# Changing a minibinder against spermidine synthase

The target, spermidine synthase: MNKTMQAKIWNHAQWVKETDPKALRGMFDELLRKAGFNVLSCTEHHFSPQGYTALWLLSESHFAVHTFPEFGRTYIELSSCNLDFYLNFLSMTKEL

The starting binder, 82 residues long: QSLAEQIIEEIDEIAKERPEMGRQLKAAKKAVKALRKRKKENGDEEDEDEDVLQVLVNNPGLSGKDLNIIFKRLLRRRAASQ

Structure prediction before any mutation:
Amino acid sequence: MNKTMQAKIWNHAQWVKETDPKALRGMFDELLRKAGFNVLSCTEHHFSPQGYTALWLLSESHFAVHTFPEFGRTYIELSSCNLDFYLNFLSMTKEL
Amino acid sequence: QSLAEQIIEEIDEIAKERPEMGRQLKAAKKAVKALRKRKKENGDEEDEDEDVLQVLVNNPGLSGKDLNIIFKRLLRRRAASQ
């Protein structure tokens, strides 16, 4: 892949312990804002019989949450063109 | 100068200023250097900067506060270079 003409994109993924959709939505709404991201929209879906996905569209980025209640864990993904906001987010999510 | 080299230099400077962080910073620097050596030997230097950040994030000896100190210094350094 030739990257000389493309924007730099910073990626991060991790597992977190929280699985409650309301707790996750509230927490990440706050953490993304504190990291500096401008949240444009958030789309949520609750799966049957269980599971929750949320996607945040950010000005320079996107963020996703996927719960796995059967394993008691949640997978999160961040893709950001902004290094500053990315680094802030990483330092805030270390102990989750 | 690569992000990995900038991080190593800032870790060294923080260790001088904050002797109480010396042990965890030394371990973190060693982990970053080991990653760089492994990537160079495998010809897999693409994404080195992102992998270095992940090595720091995943280091059990570094707290979120430790990361914040390192990352804020890195960001100040980058701003001064612009």

The site on the target combines a strand carrying Trp10, Asn11 and His12 with a helical face from Leu83 to Lys94 and nearby loop residues. The binder meets it mainly through helices 3 and 4 and the loop between them. All the complexes here are computer models, so structures and outcomes alike are predicted rather than measured.

Each variant changes the template, meaning the best binder so far. Its changes carry forward only if it becomes the new template.

1. N58F replaces a helix 3 asparagine that grazes the target's Lys94. Judge this variant: does binding drop? Prediction: Yes, sharply. No reliable complex emerges, and so slight an original contact does not explain the loss.

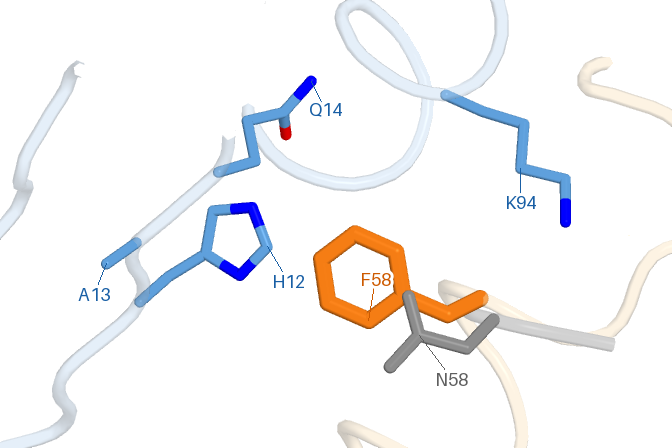
N58F overlaid on the template's pose near target His12, Gln14 and Lys94, with the old side chain gray, the new one orange and target residues blue. Here and below, any dashes link polar atoms that lie close in one sampled model; only those that persist from model to model count as bonds in the text.

2. E50H, S63F and L74F come together. On helix 3, Glu50 rests against target Asn11 and hydrogen-bonds to its backbone. Loop residue Ser63 brushes target Lys94 and Glu95, and helix 4's Leu74 brushes target Leu87. Does this variant bind more tightly than the template? Prediction: No, binding is far weaker. The binder's placement becomes uncertain, perhaps because the Asn11 bond is disturbed, though any of the changes could be responsible.

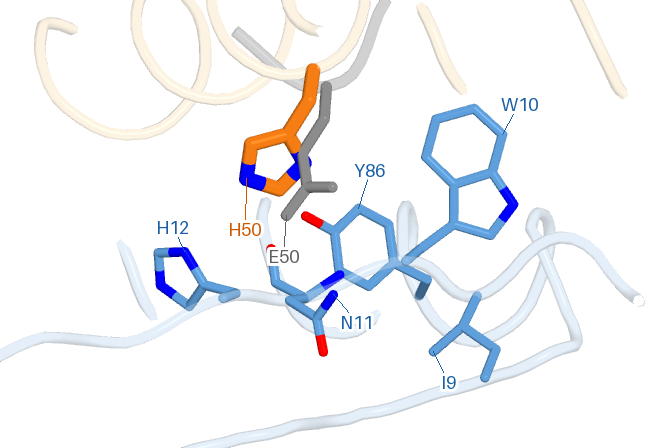
E50H overlaid on the template's pose near target Trp10, Asn11 and His12.

3. L53V shortens a helix 3 leucine nestled against target Trp10, Tyr86 and Leu87. Is my colleague right that binding suffers? Prediction: Yes, badly. The model finds no convincing fit. Leucine bridges the target's strand and helix, and this template may depend on that reach.

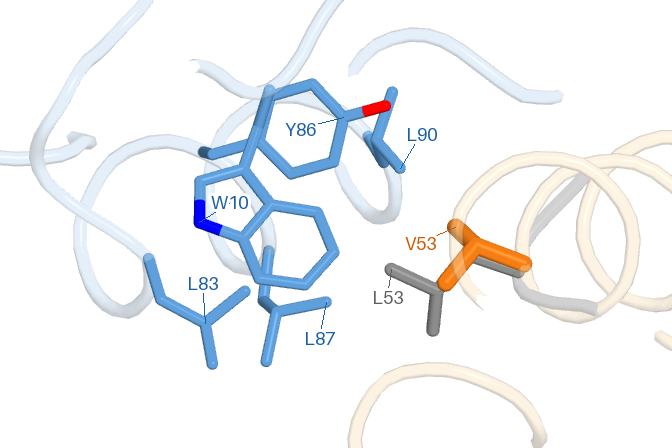
L53V overlaid on the template's pose near target Trp10, Tyr86 and Leu87.

4. R36Q and N42E alter helix 2 residues with no lasting target contact, while E50N shortens the side chain bonded to target Asn11's backbone. Does binding drop? Prediction: No, it climbs, and this variant becomes the template. Asn50 keeps the bond and now lies against target Trp10, while binder Gln54 gains its own bond to the Asn11 backbone. The helix 2 positions stay uninvolved, so a closer fit along the strand is plausible, but no variant isolates E50N.

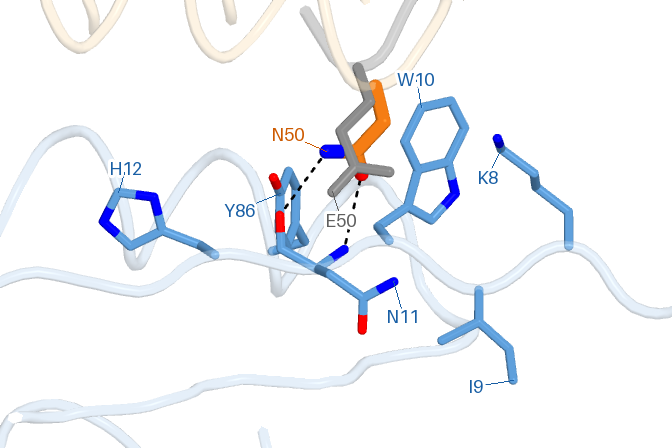
E50N with target Trp10, Asn11 and His12.

5. L53V returns on the new template, again trimming the leucine that meets target Trp10, Tyr86 and Leu87. Is binding tighter? Prediction: No, it is far weaker. With no dependable complex, the newly adopted changes seem insufficient to offset valine's shorter reach.

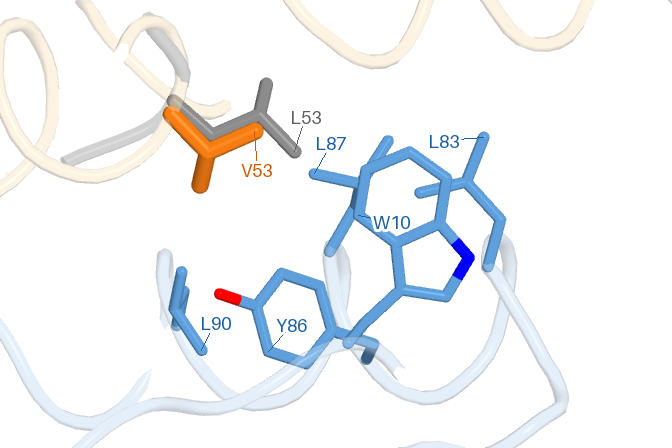
L53V superimposed on the template's pose beside target Trp10, Tyr86 and Leu87.

6. V57E, G64Y and F71W span helices 3 and 4. Val57 touches target Leu90 and bonds through its backbone to target Lys94. Gly64's backbone bonds to target Glu95, and Phe71 covers target Leu87. Is binding poorer, as my colleague thinks? Prediction: Yes, much poorer. No clear arrangement emerges. Charge beside a hydrophobic residue or crowding by the larger rings could be the cause.

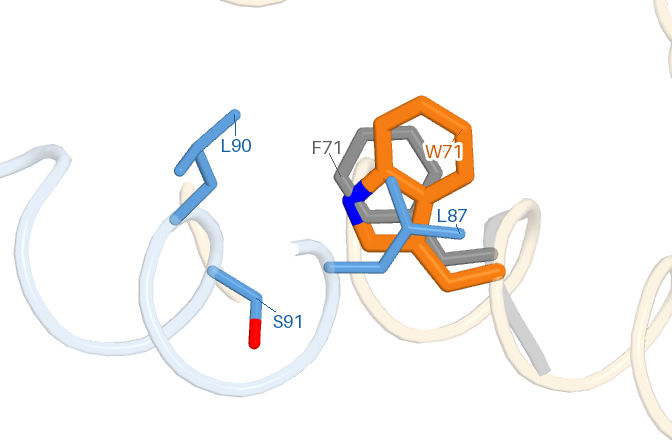
F71W overlaid on the template's pose near target Leu87, Leu90 and Ser91.

7. D49V, V57W and L75A are combined. Helix 3's Asp49 leans on target Trp10, Val57 meets target Leu90 and Lys94, and helix 4's Leu75 touches target Leu83, Asp84 and Leu87. Does binding fall? Prediction: Yes, steeply. Trp57 spreads across target His12, Gln14, Leu90, Thr93 and Lys94, but Val49 and Ala75 hardly reach the target. Binder Leu3 and Leu53 lose target Trp10, and binder Leu62 loses its bond to target Lys94. The scattered losses seem to outweigh the local gain.

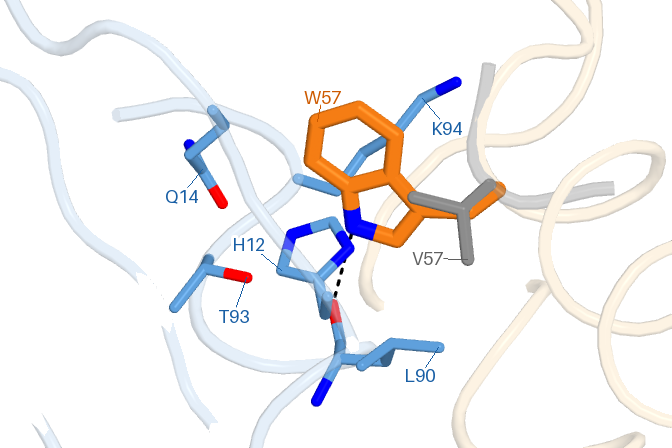
V57W with target His12, Gln14, Leu90, Thr93 and Lys94.

8. N59L changes a loop residue whose backbone bonds to target Lys94. Does this variant hold the target more tightly? Prediction: No, far less tightly. Its position is unresolved. Leucine has the same backbone groups, so asparagine may matter by shaping the loop.

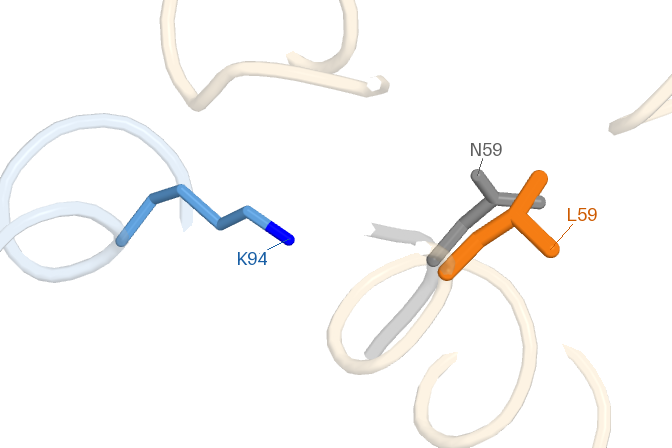
N59L overlaid on the template's pose near target Lys94.

9. N50R replaces the asparagine that touches target Trp10 and bonds to target Asn11's backbone. My colleague expects weaker binding: is that so? Prediction: Yes, by a wide margin. No trustworthy complex forms in the model. Long, positively charged arginine may fit poorly so near the strand.

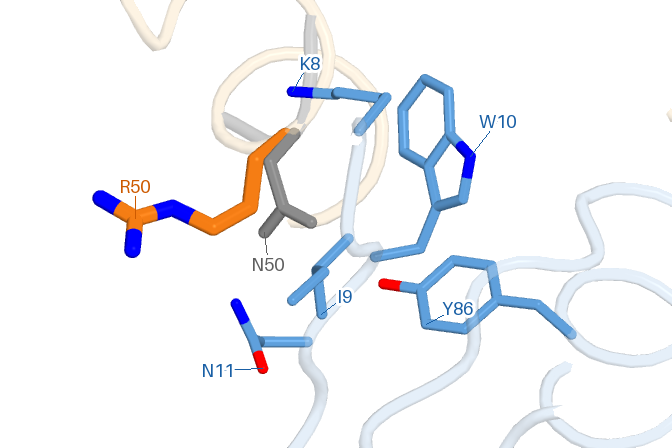
N50R overlaid on the template's pose near target Trp10 and Asn11.

10. Q54H, L56E and F71W arrive together. On helix 3, Gln54 hydrogen-bonds to the target's His12, Tyr86 and Asn11 backbone, while Leu56 skims target Lys94. Phe71 covers target Leu87. Does binding drop? Prediction: Yes, greatly. The binder has no settled placement. Disrupting Gln54's bonds is a plausible cause, though the other changes may contribute.

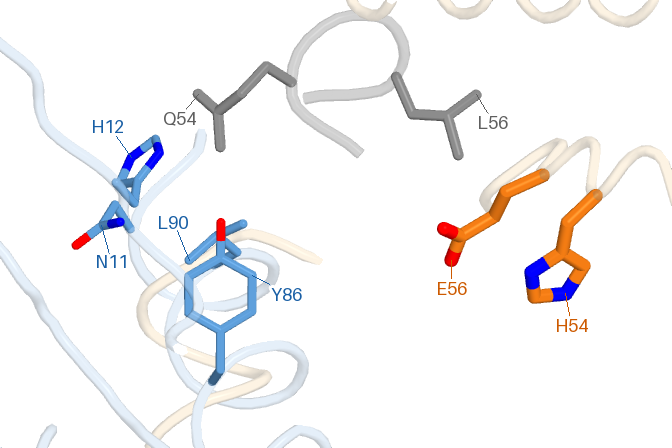
Q54H and L56E overlaid on the template's pose near target Asn11, His12 and Tyr86.

11. Q54R alone changes the glutamine linking target Asn11, His12 and Tyr86. Does it bind more tightly than the template? Prediction: No, binding is much weaker. No reliable fit appears. Glutamine's amide both donates and accepts hydrogen bonds, whereas arginine's longer side chain only donates, which probably suits these partners less.

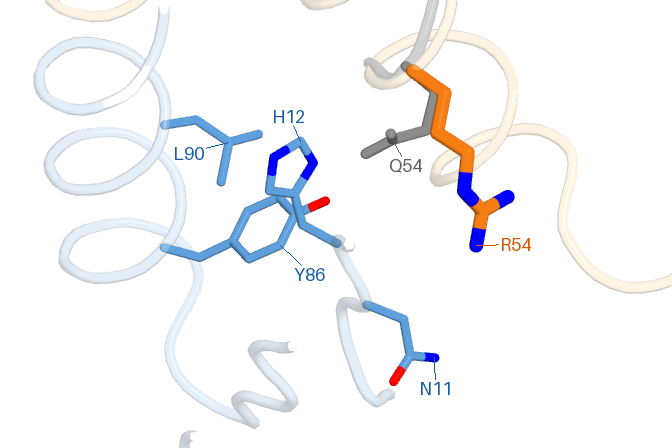
Q54R overlaid on the template's pose near target Asn11, His12 and Tyr86.

12. L53Y, G64N and N68L alter the leucine against target Trp10, Tyr86 and Leu87, the glycine bonded to target Glu95, and a helix 4 asparagine grazing target Ser91. Is my colleague right to expect poorer binding? Prediction: Yes, far poorer. The complex is uncertain. Tyrosine may overfill leucine's space, but its effect is not isolated.

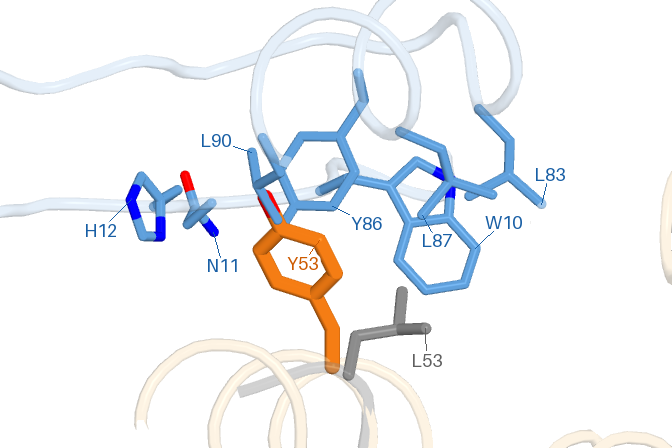
L53Y overlaid on the template's pose near target Trp10, Tyr86 and Leu87.

13. L53I swaps the leucine facing target Trp10, Tyr86 and Leu87 for its isomer. Judge this variant: does binding drop? Prediction: Yes, sharply. No convincing complex results. Size and hydrophobicity are similar, so branching next to the backbone probably fits this template poorly.

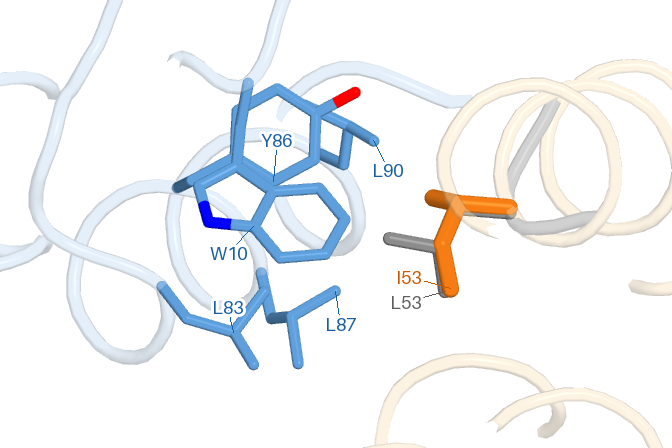
L53I overlaid on the template's pose near target Trp10, Tyr86 and Leu87.

14. L75Q puts a polar amide where leucine touches target Leu83, Asp84 and Leu87. Is binding tighter? Prediction: Yes, far tighter, and this variant becomes the template. Gln75 gives up Leu83, stays against Asp84 and Leu87, and hydrogen-bonds to the target's Asp84 backbone and Asn88. Its carbon stem likely preserves packing while its tip satisfies polar groups that leucine cannot.

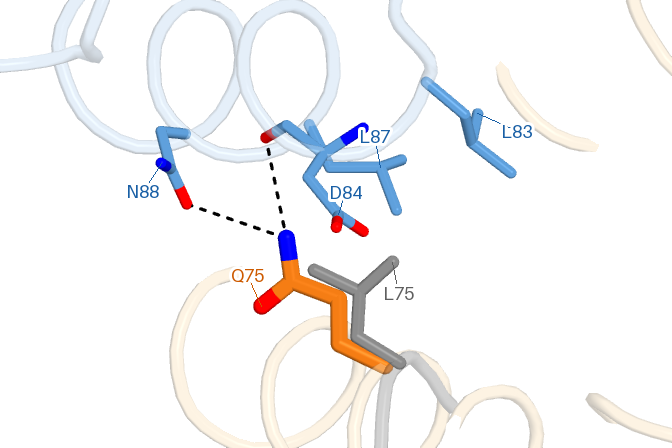
L75Q with target Leu83, Asp84, Leu87 and Asn88.

15. D49P, L62F and F71R change the aspartate against target Trp10, a loop leucine whose backbone bonds to target Lys94, and the ring over target Leu87. Does binding weaken, as my colleague suspects? Prediction: Yes, severely. The model cannot place the binder reliably. Proline may distort helix 3, and arginine brings charge to a hydrophobic contact.

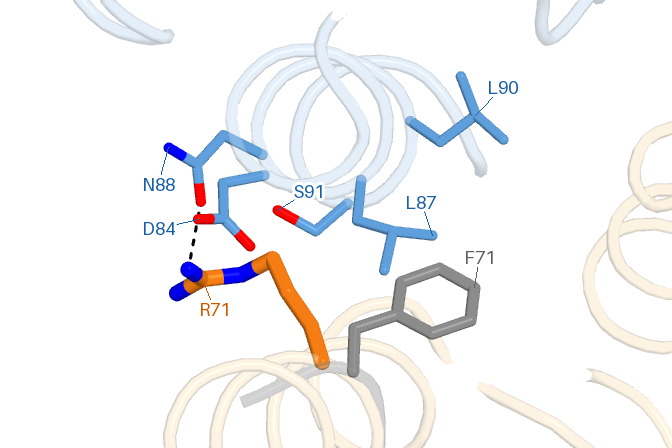
F71R with target Asp84, Leu87, Asn88 and Ser91.

16. L53V, G64A and N68D revisit the leucine against target Trp10, Tyr86 and Leu87, the glycine bonded to target Glu95, and the asparagine skimming target Ser91. Does binding drop? Prediction: No, it holds about steady, and the template is retained. Val53 loses Trp10, Ala64 keeps its backbone bond and adds packing against target Lys94 and Glu95, and Asp68 stays peripheral. Alanine's contacts or the template's Gln75 may cushion valine's earlier cost.

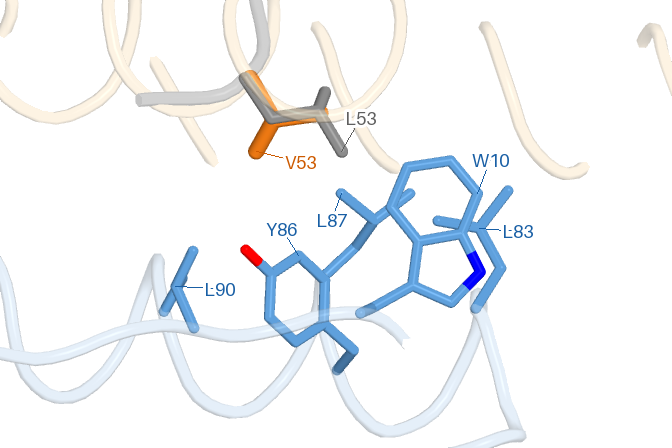
L53V with target Trp10, Tyr86 and Leu87.

17. F71Y adds a hydroxyl to the ring covering target Leu87. Does this variant bind more tightly? Prediction: No, binding is weaker. Tyr71 keeps Leu87 and reaches target Leu90, binder Val57 gains target His12 and Lys94, and packing against target Ser91 passes from binder Leu67 to Asn68. These contacts do not explain the decline, though partly burying an unpaired hydroxyl might.

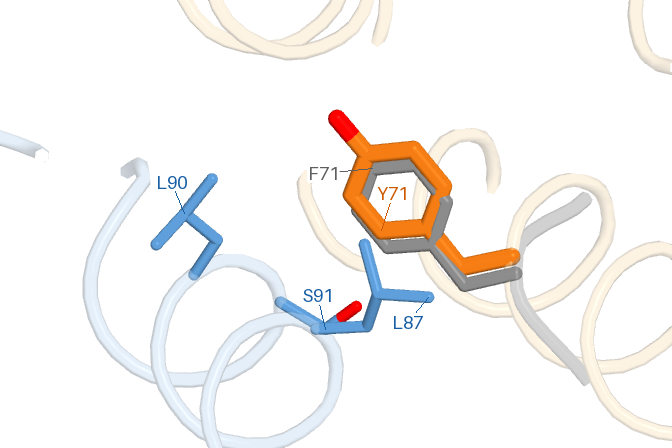
F71Y with target Leu87, Leu90 and Ser91.

18. Q54H, K72H and Q75N all alter hydrogen-bonding residues. Gln54 links target Asn11, His12 and Tyr86, helix 4's Lys72 bonds to target Asn88, and Gln75 bridges target Asp84 and Asn88. Is my colleague right that binding is poorer? Prediction: Yes, much poorer. No dependable arrangement emerges. The replacements may fall short of their partners, but their effects cannot be separated.

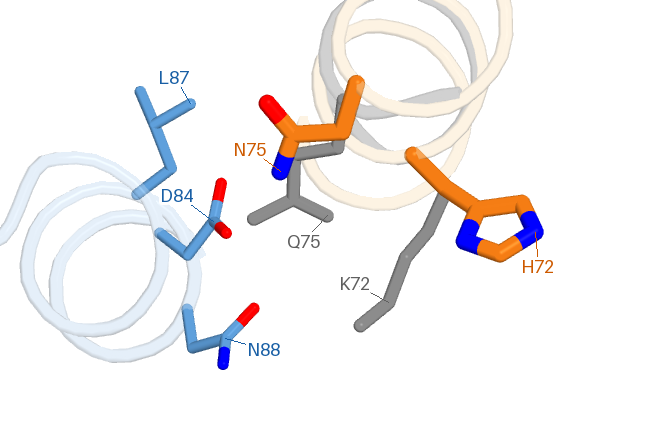
Q75N and K72H overlaid on the template's pose near target Asp84, Leu87 and Asn88.

The best design is variant 14, carrying R36Q, N42E, E50N and L75Q. Its interface is modelled with confidence, and it is predicted to bind far better than the starting binder.

Its sequence: QSLAEQIIEEIDEIAKERPEMGRQLKAAKKAVKALQKRKKEEGDEEDEDNDVLQVLVNNPGLSGKDLNIIFKRLQRRRAASQ

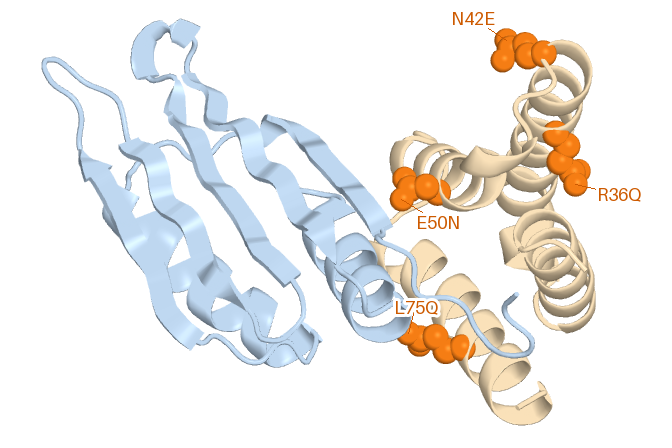
The final complex, with the target pale blue, the binder pale orange and the side chains changed by R36Q, N42E, E50N and L75Q as orange spheres.

Against this target, the predictions favor a closely fitted hydrophobic center. Binder Leu53 spans target Trp10, Tyr86 and Leu87, supported by Val57 on target Leu90 and Phe71 on target Leu87. Around that center they favor neutral amides: Asn50 and Gln54 along the target's strand, and Gln75, the clearest single gain, beside target Asp84 and Asn88. The binder's backbone from Val57 to Gly64 holds target Lys94 and Glu95.

The predictions argue against arginine at binder positions 50 and 54, phenylalanine at 58, leucine at 59 and tyrosine at 71. They also discourage replacing Leu53, where valine is tolerated only alongside other changes. Larger side chains can touch more of this target without improving predicted binding, so shape and well-placed hydrogen bonds appear to matter more than bulk.